Designing a minibinder against a cupin domain

The binder covers a surface of a cupin domain-containing protein from Pseudomonadota made of two strands, the loops beside them and a proline-rich stretch near the C-terminus. Hydrophobic side chains and charged groups lie side by side there.

Target sequence: MTLDVLDTGRAENETEEMRAKREATIAASPPATFFKLRAQLLKQGRTTDLVSRTDNMRVHIKVYASGGENGLHNHTDEDHFHLVLEGSARFYGPRGEEIDCGKYEAIMLPAGSFYRFNATSEEPLVLLRVGCKAAPTSEHNRQNIYGDPLPTEAPGNGQVEVIPRPGEYWGAAQ

Starting binder, 64 residues: MSWSYGNFSKEQLIEEIEDLQERIAEAQDKIENGDPEHLEGYKSYKEYLSENLEEAKKELAKFQ

Structure prediction before any mutation:
Amino acid sequence: MTLDVLDTGRAENETEEMRAKREATIAASPPATFFKLRAQLLKQGRTTDLVSRTDNMRVHIKVYASGGENGLHNHTDEDHFHLVLEGSARFYGPRGEEIDCGKYEAIMLPAGSFYRFNATSEEPLVLLRVGCKAAPTSEHNRQNIYGDPLPTEAPGNGQVEVIPRPGEYWGAAQ
Amino acid sequence: MSWSYGNFSKEQLIEEIEDLQERIAEAQDKIENGDPEHLEGYKSYKEYLSENLEEAKKELAKFQ
């Protein structure tokens, strides 16, 4: 017996009622979306680009040159997965943890975990960051190790001037 | 093929467009008033952001 590879999931003896149900079900479904990963490389500073999302998941590309870093902080409402796509990083935890991540290595940061990191490579660090909702969104969703809120827009939150590398990109061609 | 904003809500898309416009304005300020040694970098970055902005606007147009 050979499955119908051109129409996987259709019943062999589909009735008119079944066809109408199938068409309505498909019409109501959201489309998949295609995207490419591409990021402007930097001489200094860091950028975070939102490349795709749903209501529950956000996908960012982060670029860190050999400057710019965060202090120990958490994210109370999202799990964060980081994958190194280029360069290398060292992650730090609140108990003295130091974890080296190179290309194609990753770290899972459950909601509430404390971490910071810095680039450790000569070439810019490129990270894929996937965030998944783990709790209702809160204005105070970033905290320091004392449990005090860290506003995301505060000046001096580890920011340094962004200096881009002219015409240099990581990832897919335009 | 370029960036895809196809699963953003209308409100999320408006927010992203505003963010891109702000970042482009910051890049333009650096082109005009920033360190001339880094001028070509800021131009490159503005071009990159502008490409993303155009893709986001195309998606917003689908909401009328």
């Amino acid at each position: 017996m050979t499955l119908d590879v051109l129409d996987t999931g259709r019943a062999e003896n589909e009735t008119e009622e079944m066809r109408a149900k199938r068409e309505a079900t498909i019409a109501a479904s959201p489309p998949a979306t295609f995207f490419k990963l591409r990021a402007q490389l930097l001489k200094q500073g860091r950028t975070t680009d939102l490349v795709s999302r749903t209501d529950n998941m956000r996908v960012h590309i982060k670029v860190y040159a050999s400057g710019g870093e965060n202090g120990l902080h958490n994210h109370t409402d999202e799990d964060h997965f980081h994958l190194v796509l280029e360069g290398s990083a060292r992650f730090y935890g609140p108990r003295g943890e130091e974890i080296d991540c190179g290309k194609y290595e990753a770290i899972m940061l459950p909601a509430g975990s404390f971490y910071r990191f810095n680039a450790t490579s000569e070439e810019p660090l490129v990270l894929l960051r996937v965030g998944c909702k783990a709790a209702p969104t809160s204005e105070h969703n970033r905290q320091n190790i004392y449990g005090d809120p860290l506003p995301t827009e505060a000046p001096g939150n580890g920011q340094v001037e962004v200096i881009p590398r002219p015409g240099e990109y990581w990832g897919a061609a335009q | 093929m370029s960036w895809s904003y196809g699963n953003f809500s209308k409100e999320q898309l408006i927010e992203e467009i505003e963010d891109l416009q702000e970042r482009i304005a910051e890049a333009q300020d650096k082109i005009e008033n920033g360190d001339p040694e880094h001028l070509e970098g800021y131009k490159s970055y503005k071009e990159y952001l502008s490409e993303n902005l155009e893709e986001a606007k195309k998606e917003l147009a689908k909401f009328q």

The binder's N-terminal loop lies along target residues T33 to K36 and L50 to R53. Its first helix reaches target D49, R53, D55 and E161, while its second crosses target R38 to Q40 and P164 to Y169. All structures and outcomes here are computed predictions from a model's assessment of the interface, not measurements. Each design is made from and compared with the template, the best design so far. Mutations always refer to the binder, and the target's residues are marked as such.

The first design is F8R+R23E. F8, in the N-terminal loop, packs against target L50, S52 and R53, and R23 on helix 1 forms a salt bridge with target D49. The design ranks far lower, and the model cannot place it reliably. Charge repulsion is a plausible cause, since the mutations would put arginine beside target R53 and glutamate beside target D49.

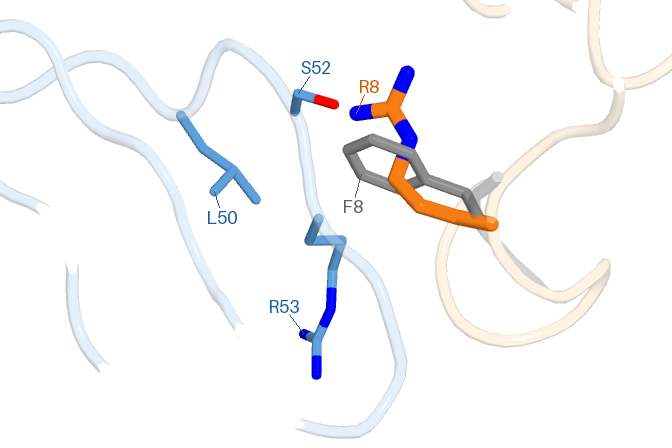
F8R laid onto the template's pose near target L50, S52 and R53, with the old side chain gray, the new one orange and target residues blue. These views use one predicted model apiece and draw its polar contacts as dashes; only those that persist from model to model count as bonds in the text.

S44Q+Y48V alters helix 2. S44 hydrogen-bonds to target Q40, Y169 and the G167 backbone. Y48 rests on target A39, Q40, D49 and Y169 and hydrogen-bonds to target D49 and the R38 backbone. The modelled interface deteriorates. Q44 loses the bond to target Y169, and V48 makes no lasting contact, probably because valine is too short to cover the ring's footprint.

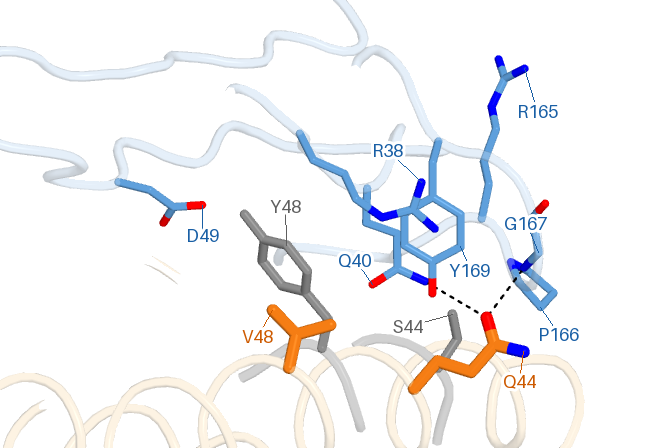
S44Q+Y48V with target R38, Q40, D49, P166, G167 and Y169.

In W3S+S4Q+Y45L, the loop residues being replaced touch target V51 (W3) and F35 (S4), while Y45 on helix 2 contacts target Q40, T47 and P164. This design is superior by the score and becomes the template. S3 only grazes the target, and Q4 stays on target F35. L45 keeps target Q40 and P164 and adds a backbone hydrogen bond with the former. Neither large ring seems essential, though the gain cannot be assigned to one mutation.

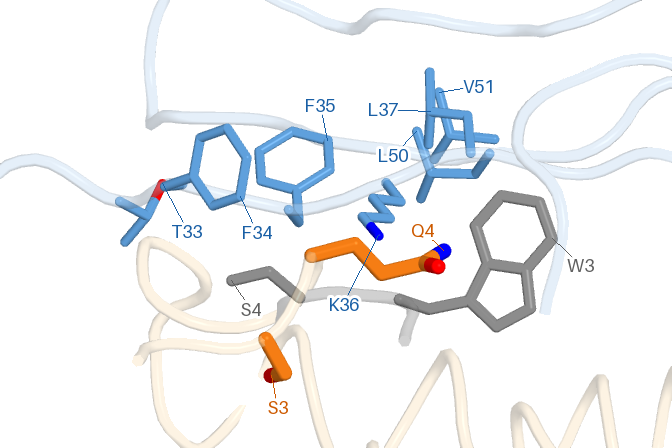
S4Q and W3S with target T33, F34, F35 and V51.

Next comes F8Y+G41N+Y48P. F8 and Y48 occupy their original patches, and G41 on helix 2 just brushes target P164 and P166. The design is predicted to impair binding severely, with no dependable pose. Proline removes the ring and a backbone NH that the helix needs, making it a natural suspect, but the other mutations may contribute.

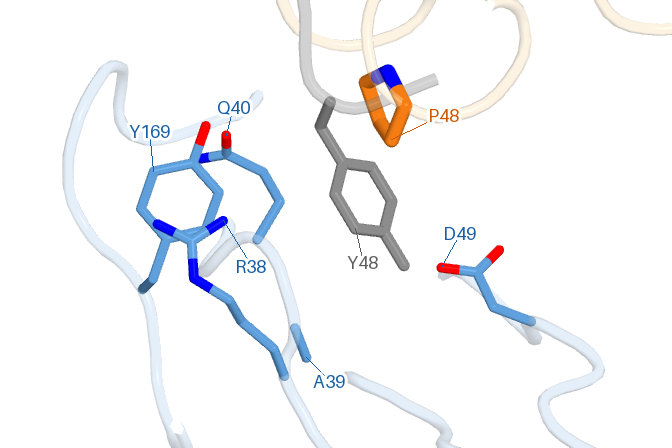
Y48P with target R38, A39, Q40, D49 and Y169.

F8L+L45A shrinks two hydrophobic side chains, one lying on target L50, S52 and R53, the other on target Q40 and P164. It ranks lower. L8 reaches only target R53, A45 only target P164, and Q12 loses its hydrogen bond to target D55. The smaller residues probably bury too little surface.

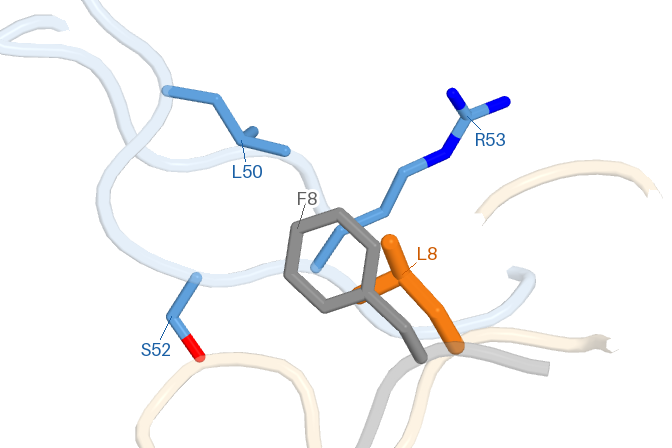
F8L with target L50, S52 and R53.

S3K+Q4S+S44E changes S3, which hardly meets the target, Q4 on target F35, and the hydrogen-bonding S44. The result is inferior by the score. K3 and S4 gain contacts, including a backbone pairing of S4 with target V51, and E44 keeps serine's partners. However, L45 loses target Q40 and Y48 loses its bond to the target R38 backbone. The longer glutamate may displace helix 2 enough to outweigh the loop's gains.

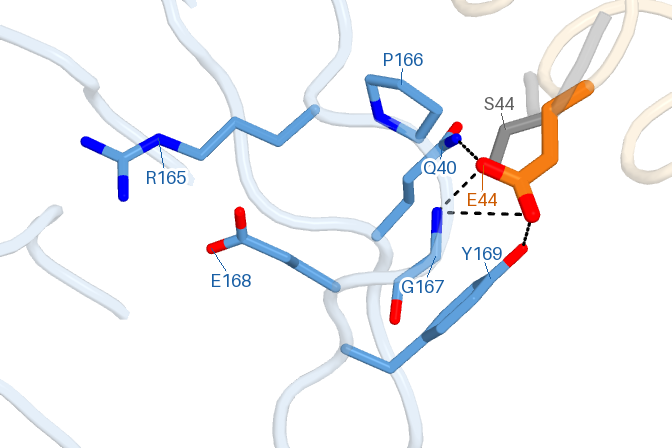
S44E with target Q40, P166, G167 and Y169.

S2D+G6A concerns two loop residues at target T33, which S2 packs against and G6 scarcely reaches. The modelled interface improves, and both mutations enter the template. D2 hydrogen-bonds to the backbone of target F34 through both its main chain and its side chain. A6 settles on target T33, and M1 gains target F35. These contacts, with the loss of a flexible glycine, plausibly hold the loop more firmly.

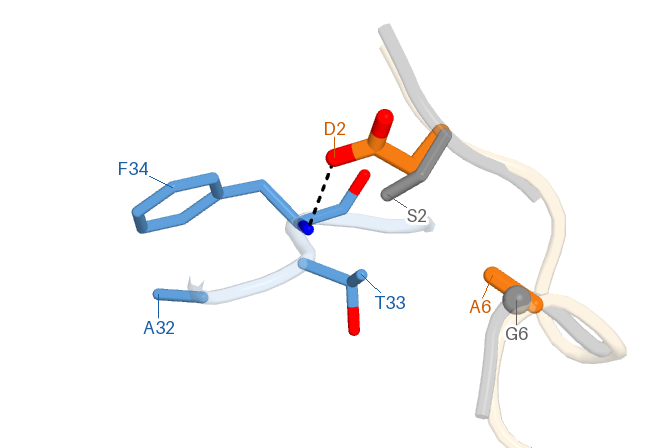
S2D+G6A with target A32, T33 and F34.

For Q4H+E51R, Q4 now touches target F35 and L37 and bonds to the target V51 backbone, while E51 on helix 2 forms a salt bridge with target R38. The pair is predicted to impair binding. H4 preserves glutamine's contacts, but R51 brings a positive charge close to target R38. That repulsion is the likelier cause, although the bond from Q12 to target D55 also disappears.

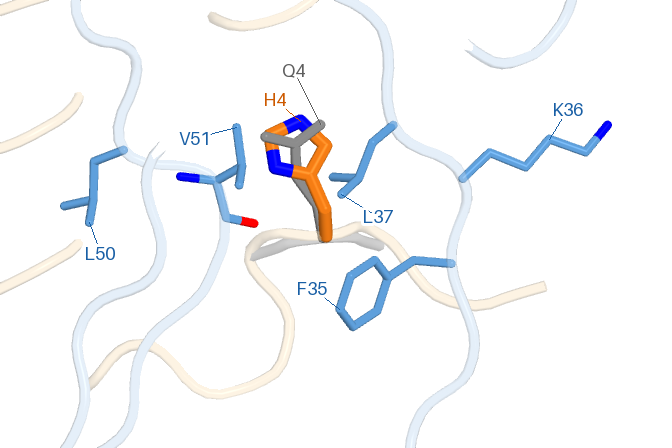
Q4H with target F35, L37 and V51.

H38Y+G41I acts at the proline-rich stretch, where H38, in the loop between the helices, contacts target I163 and G41 skims target P164 and P166. The design ranks much lower and has no trustworthy pose. A branched side chain may not fit where glycine lets the helix approach the prolines, though the tyrosine could share the blame.

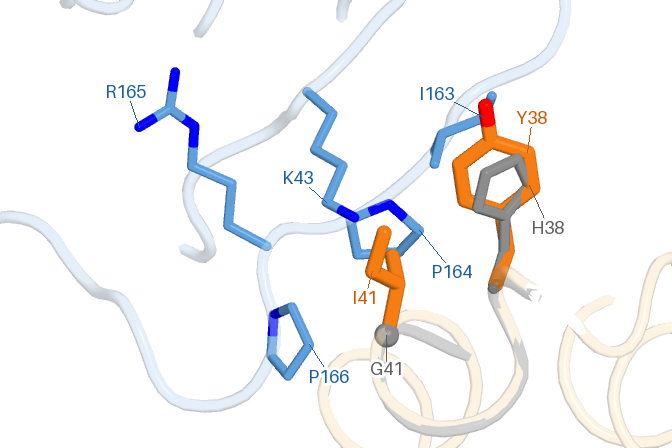
H38Y+G41I laid onto the template's pose beside target I163, P164 and P166.

Q12H+S44R replaces two hydrogen-bonding residues. Q12 on helix 1 lies against target R53 and bonds to target D55, and S44 links target Q40, G167 and Y169. The modelled interface deteriorates sharply. H12 trades the bond to target D55 for one to target R53, while R44 retains only packing on target P166. Arginine seems too long to reach serine's nearby partners.

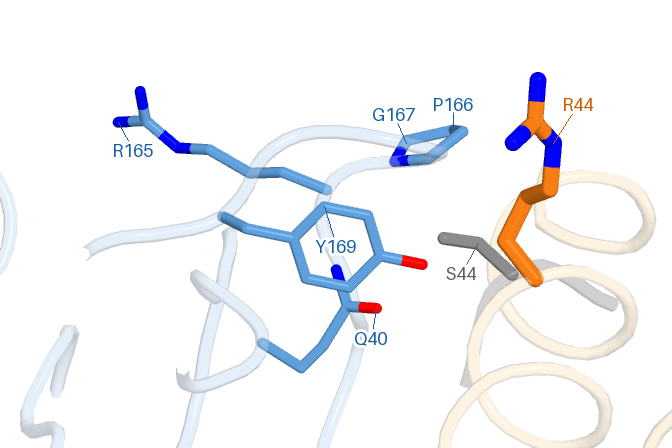
S44R with target Q40, P166, G167 and Y169.

With S3W+Q4Y+Q12D, the mutations fall on the loosely engaged S3, on Q4 at target F35, L37 and V51, and on Q12 at target R53 and D55. This design is far inferior by the score. W3 finds target F34, but Y4 makes only glancing contact and D2 loses its backbone pairing with target F34. Two adjacent rings may push the loop out of position. D12 gains a salt bridge with target R53 but gives up target D55.

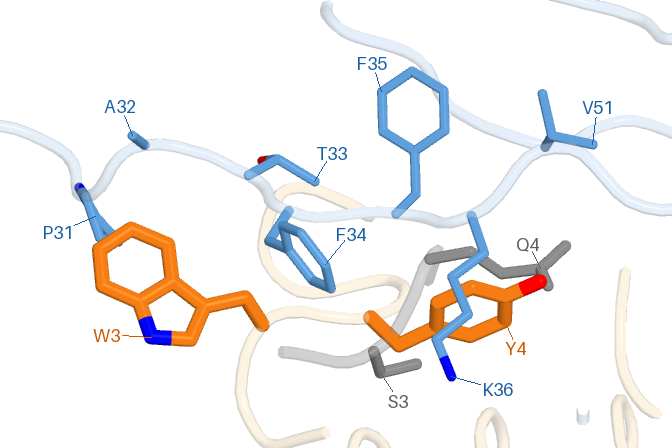
Q4Y and S3W with target F34, F35, K36 and V51.

Q4R+F8Y+E16L changes Q4, bonded to the target V51 backbone, along with F8 and the helix 1 residue E16, which both touch target L50. It is predicted to impair binding greatly. Y8 keeps its packing and adds a bond to the target L50 backbone. Yet R4 loses glutamine's hydrogen bond, L16 disengages, and Q12 lets go of target D55. These scattered losses may add up, but no single cause stands out.

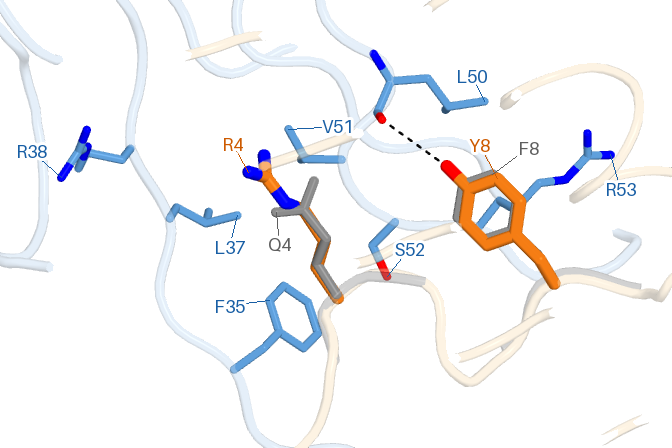
Q4R and F8Y with target F35, L50, V51, S52 and R53.

D2A+Q12D+L45Y involves D2 at the target F34 backbone, Q12 at target R53 and D55, and L45 on target Q40 and P164. The design ranks lower. A2 keeps the main-chain pairing but cannot make the side-chain bond, and D12 again exchanges target D55 for a salt bridge with target R53. Y45 packs much as leucine does. The lost hydrogen bonds, including that from Q4 to target V51, may account for the decline.

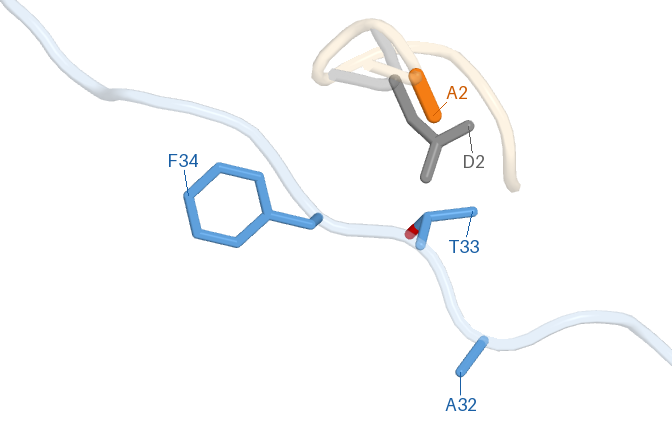
D2A with target A32, T33 and F34.

In A6S+G41E, A6 starts on target T33 and G41 at the edge of the target's prolines. The modelled interface deteriorates greatly. S6 keeps its contact, and E41 gains packing on target I163, P164 and P166 plus a salt bridge with target K43. Meanwhile Q4 and Q12 lose their hydrogen bonds. A side chain at 41 may lever the binder away elsewhere, so extra local contacts can mislead.

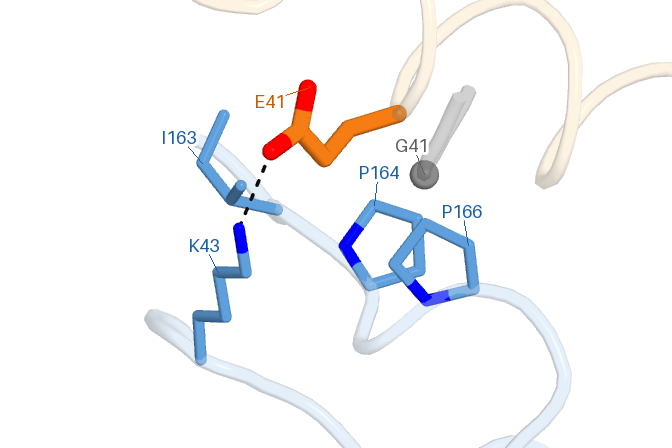
G41E with target K43, I163, P164 and P166.

Q12Y+Y48F alters Q12, at target R53 and D55, and Y48, which combines broad packing with hydrogen bonds to target R38 and D49. The design is predicted to improve binding and becomes the template. Y12 keeps both partners, and its ring may offer the arginine a broader face. F48 packs on target R38, A39, Q40, D49 and Y169 without either hydrogen bond, suggesting that the ring matters more than the hydroxyl. E15 also gains a salt bridge with target R53, and Q4 shifts its bond to the target L50 backbone. The two mutations share the credit.

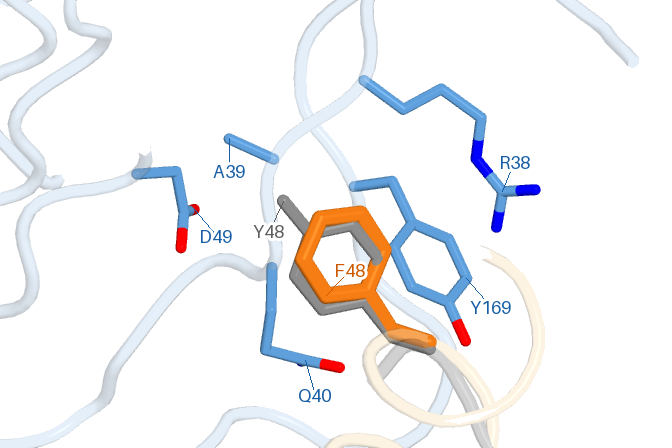
Y48F with target R38, A39, Q40, D49 and Y169.

M1D+G41F replaces M1, which lies across target F34, F35 and K36, and the glycine facing target P164 and P166. It ranks far lower, and its placement is uncertain. Aspartate is probably a poor match for two phenylalanines, and a ring at 41 would fit the earlier signs of crowding.

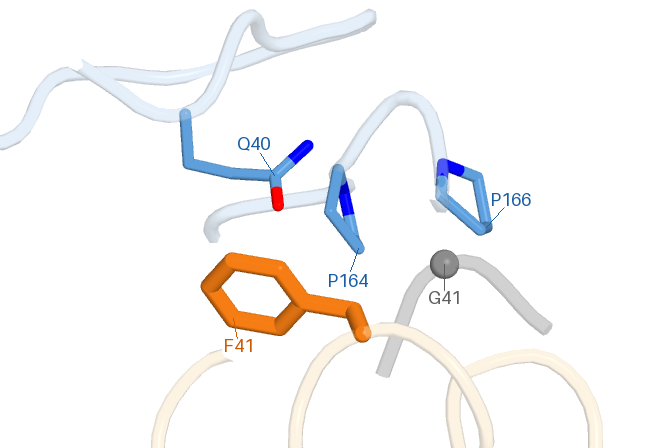
G41F with target Q40, P164 and P166.

F8Y+R23H revisits F8, on target L50, S52 and R53, and R23, paired with target D49. The design is inferior by the score. Y8 loses target L50, H23 has no stable contact, and F48 slips off target D49. Histidine, shorter and mostly neutral, probably cannot replace the salt bridge, and the added hydroxyl brings no evident compensation.

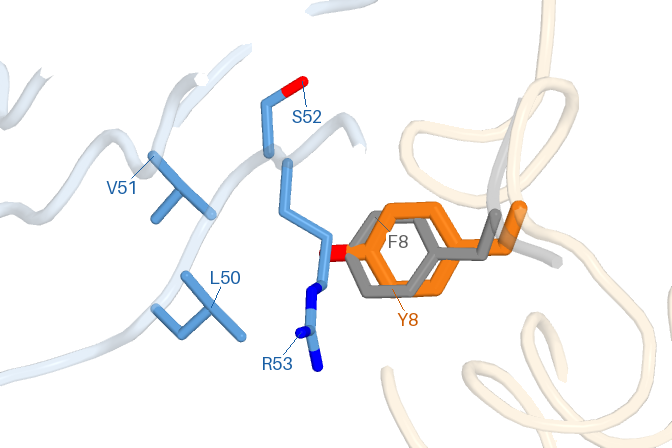
F8Y with target L50, S52 and R53.

D2S+Y12Q restores two starting residues, replacing D2 at the target F34 backbone and Y12 at target R53 and D55. The modelled interface deteriorates. S2 makes neither bond to target F34. Q12 keeps tyrosine's partners, but the salt bridge from E15 to target R53 disappears. This supports keeping D2 and Y12 without separating their contributions.

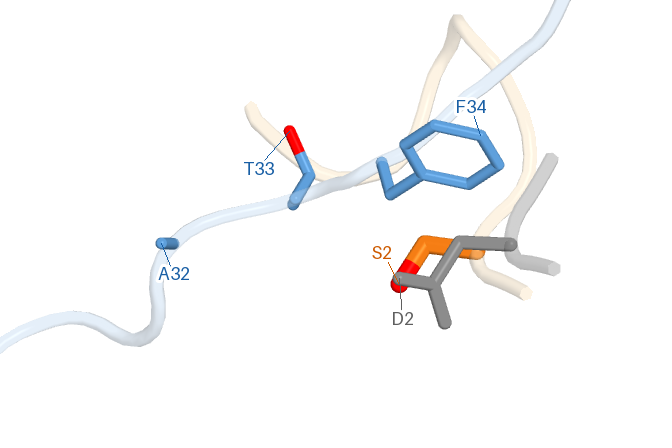
D2S with target A32, T33 and F34.

A27V+E47A changes one residue on each helix, neither in steady contact with the target. The design ranks about the same, so the template stays. V27 and A47 also remain off the interface, which likely explains the indifference.

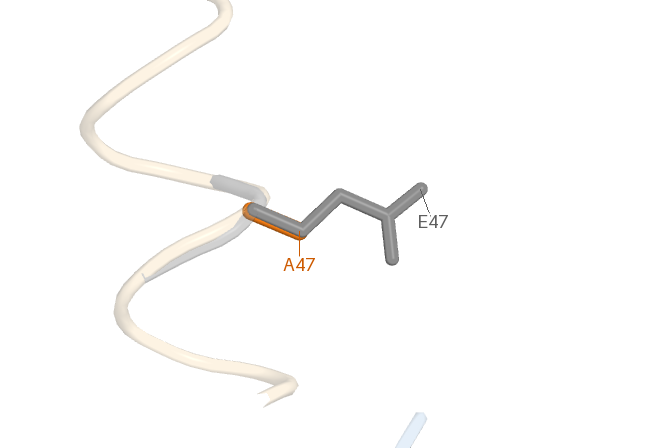
E47A, with no target residue close enough to be drawn.

The best design overall is the template reached with Q12Y+Y48F, carrying S2D+W3S+S4Q+G6A+Q12Y+Y45L+Y48F. It ranks far higher than the start, and its interface is predicted with confidence.

Final binder: MDSQYANFSKEYLIEEIEDLQERIAEAQDKIENGDPEHLEGYKSLKEFLSENLEEAKKELAKFQ

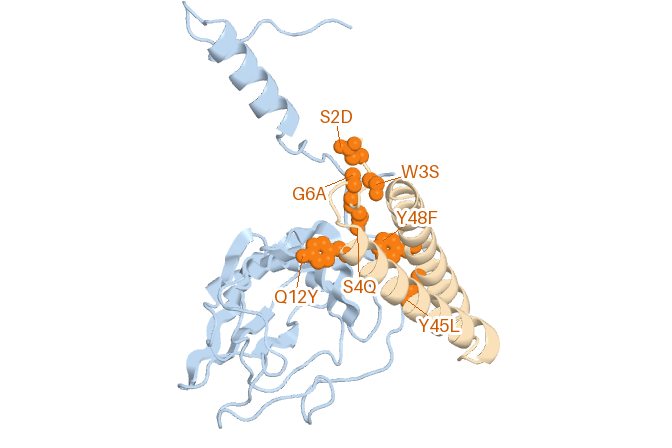
The whole final complex, with the target pale blue, the binder pale orange and side chains that differ from the start as orange spheres.

Because the mutations come in groups, preferences at single positions remain inferences. The predictions favor two aromatic anchors: F8 on target L50, S52 and R53, and F48 on the patch around target Q40 and Y169. They also favor a loop held along target T33 to K36, with hydrophobic M1, an aspartate at 2 bonding to backbone, glutamine at 4 and a small alanine at 6.

On helix 1, the favored pattern is Y12 bridging target R53 and D55, with complementary charges from E15 to target R53, R23 to target D49 and K30 to target E161. On helix 2, it is glycine at 41 beside the prolines, a short hydrogen-bonding serine at 44, leucine at 45 on target Q40 and P164, and E51 facing target R38. The predictions argue against shrinking the anchors, adding bulk at 41 or 44, crowding positions 3 and 4 with rings, putting proline in helix 2, and facing target R38, D49 or R53 with a like charge.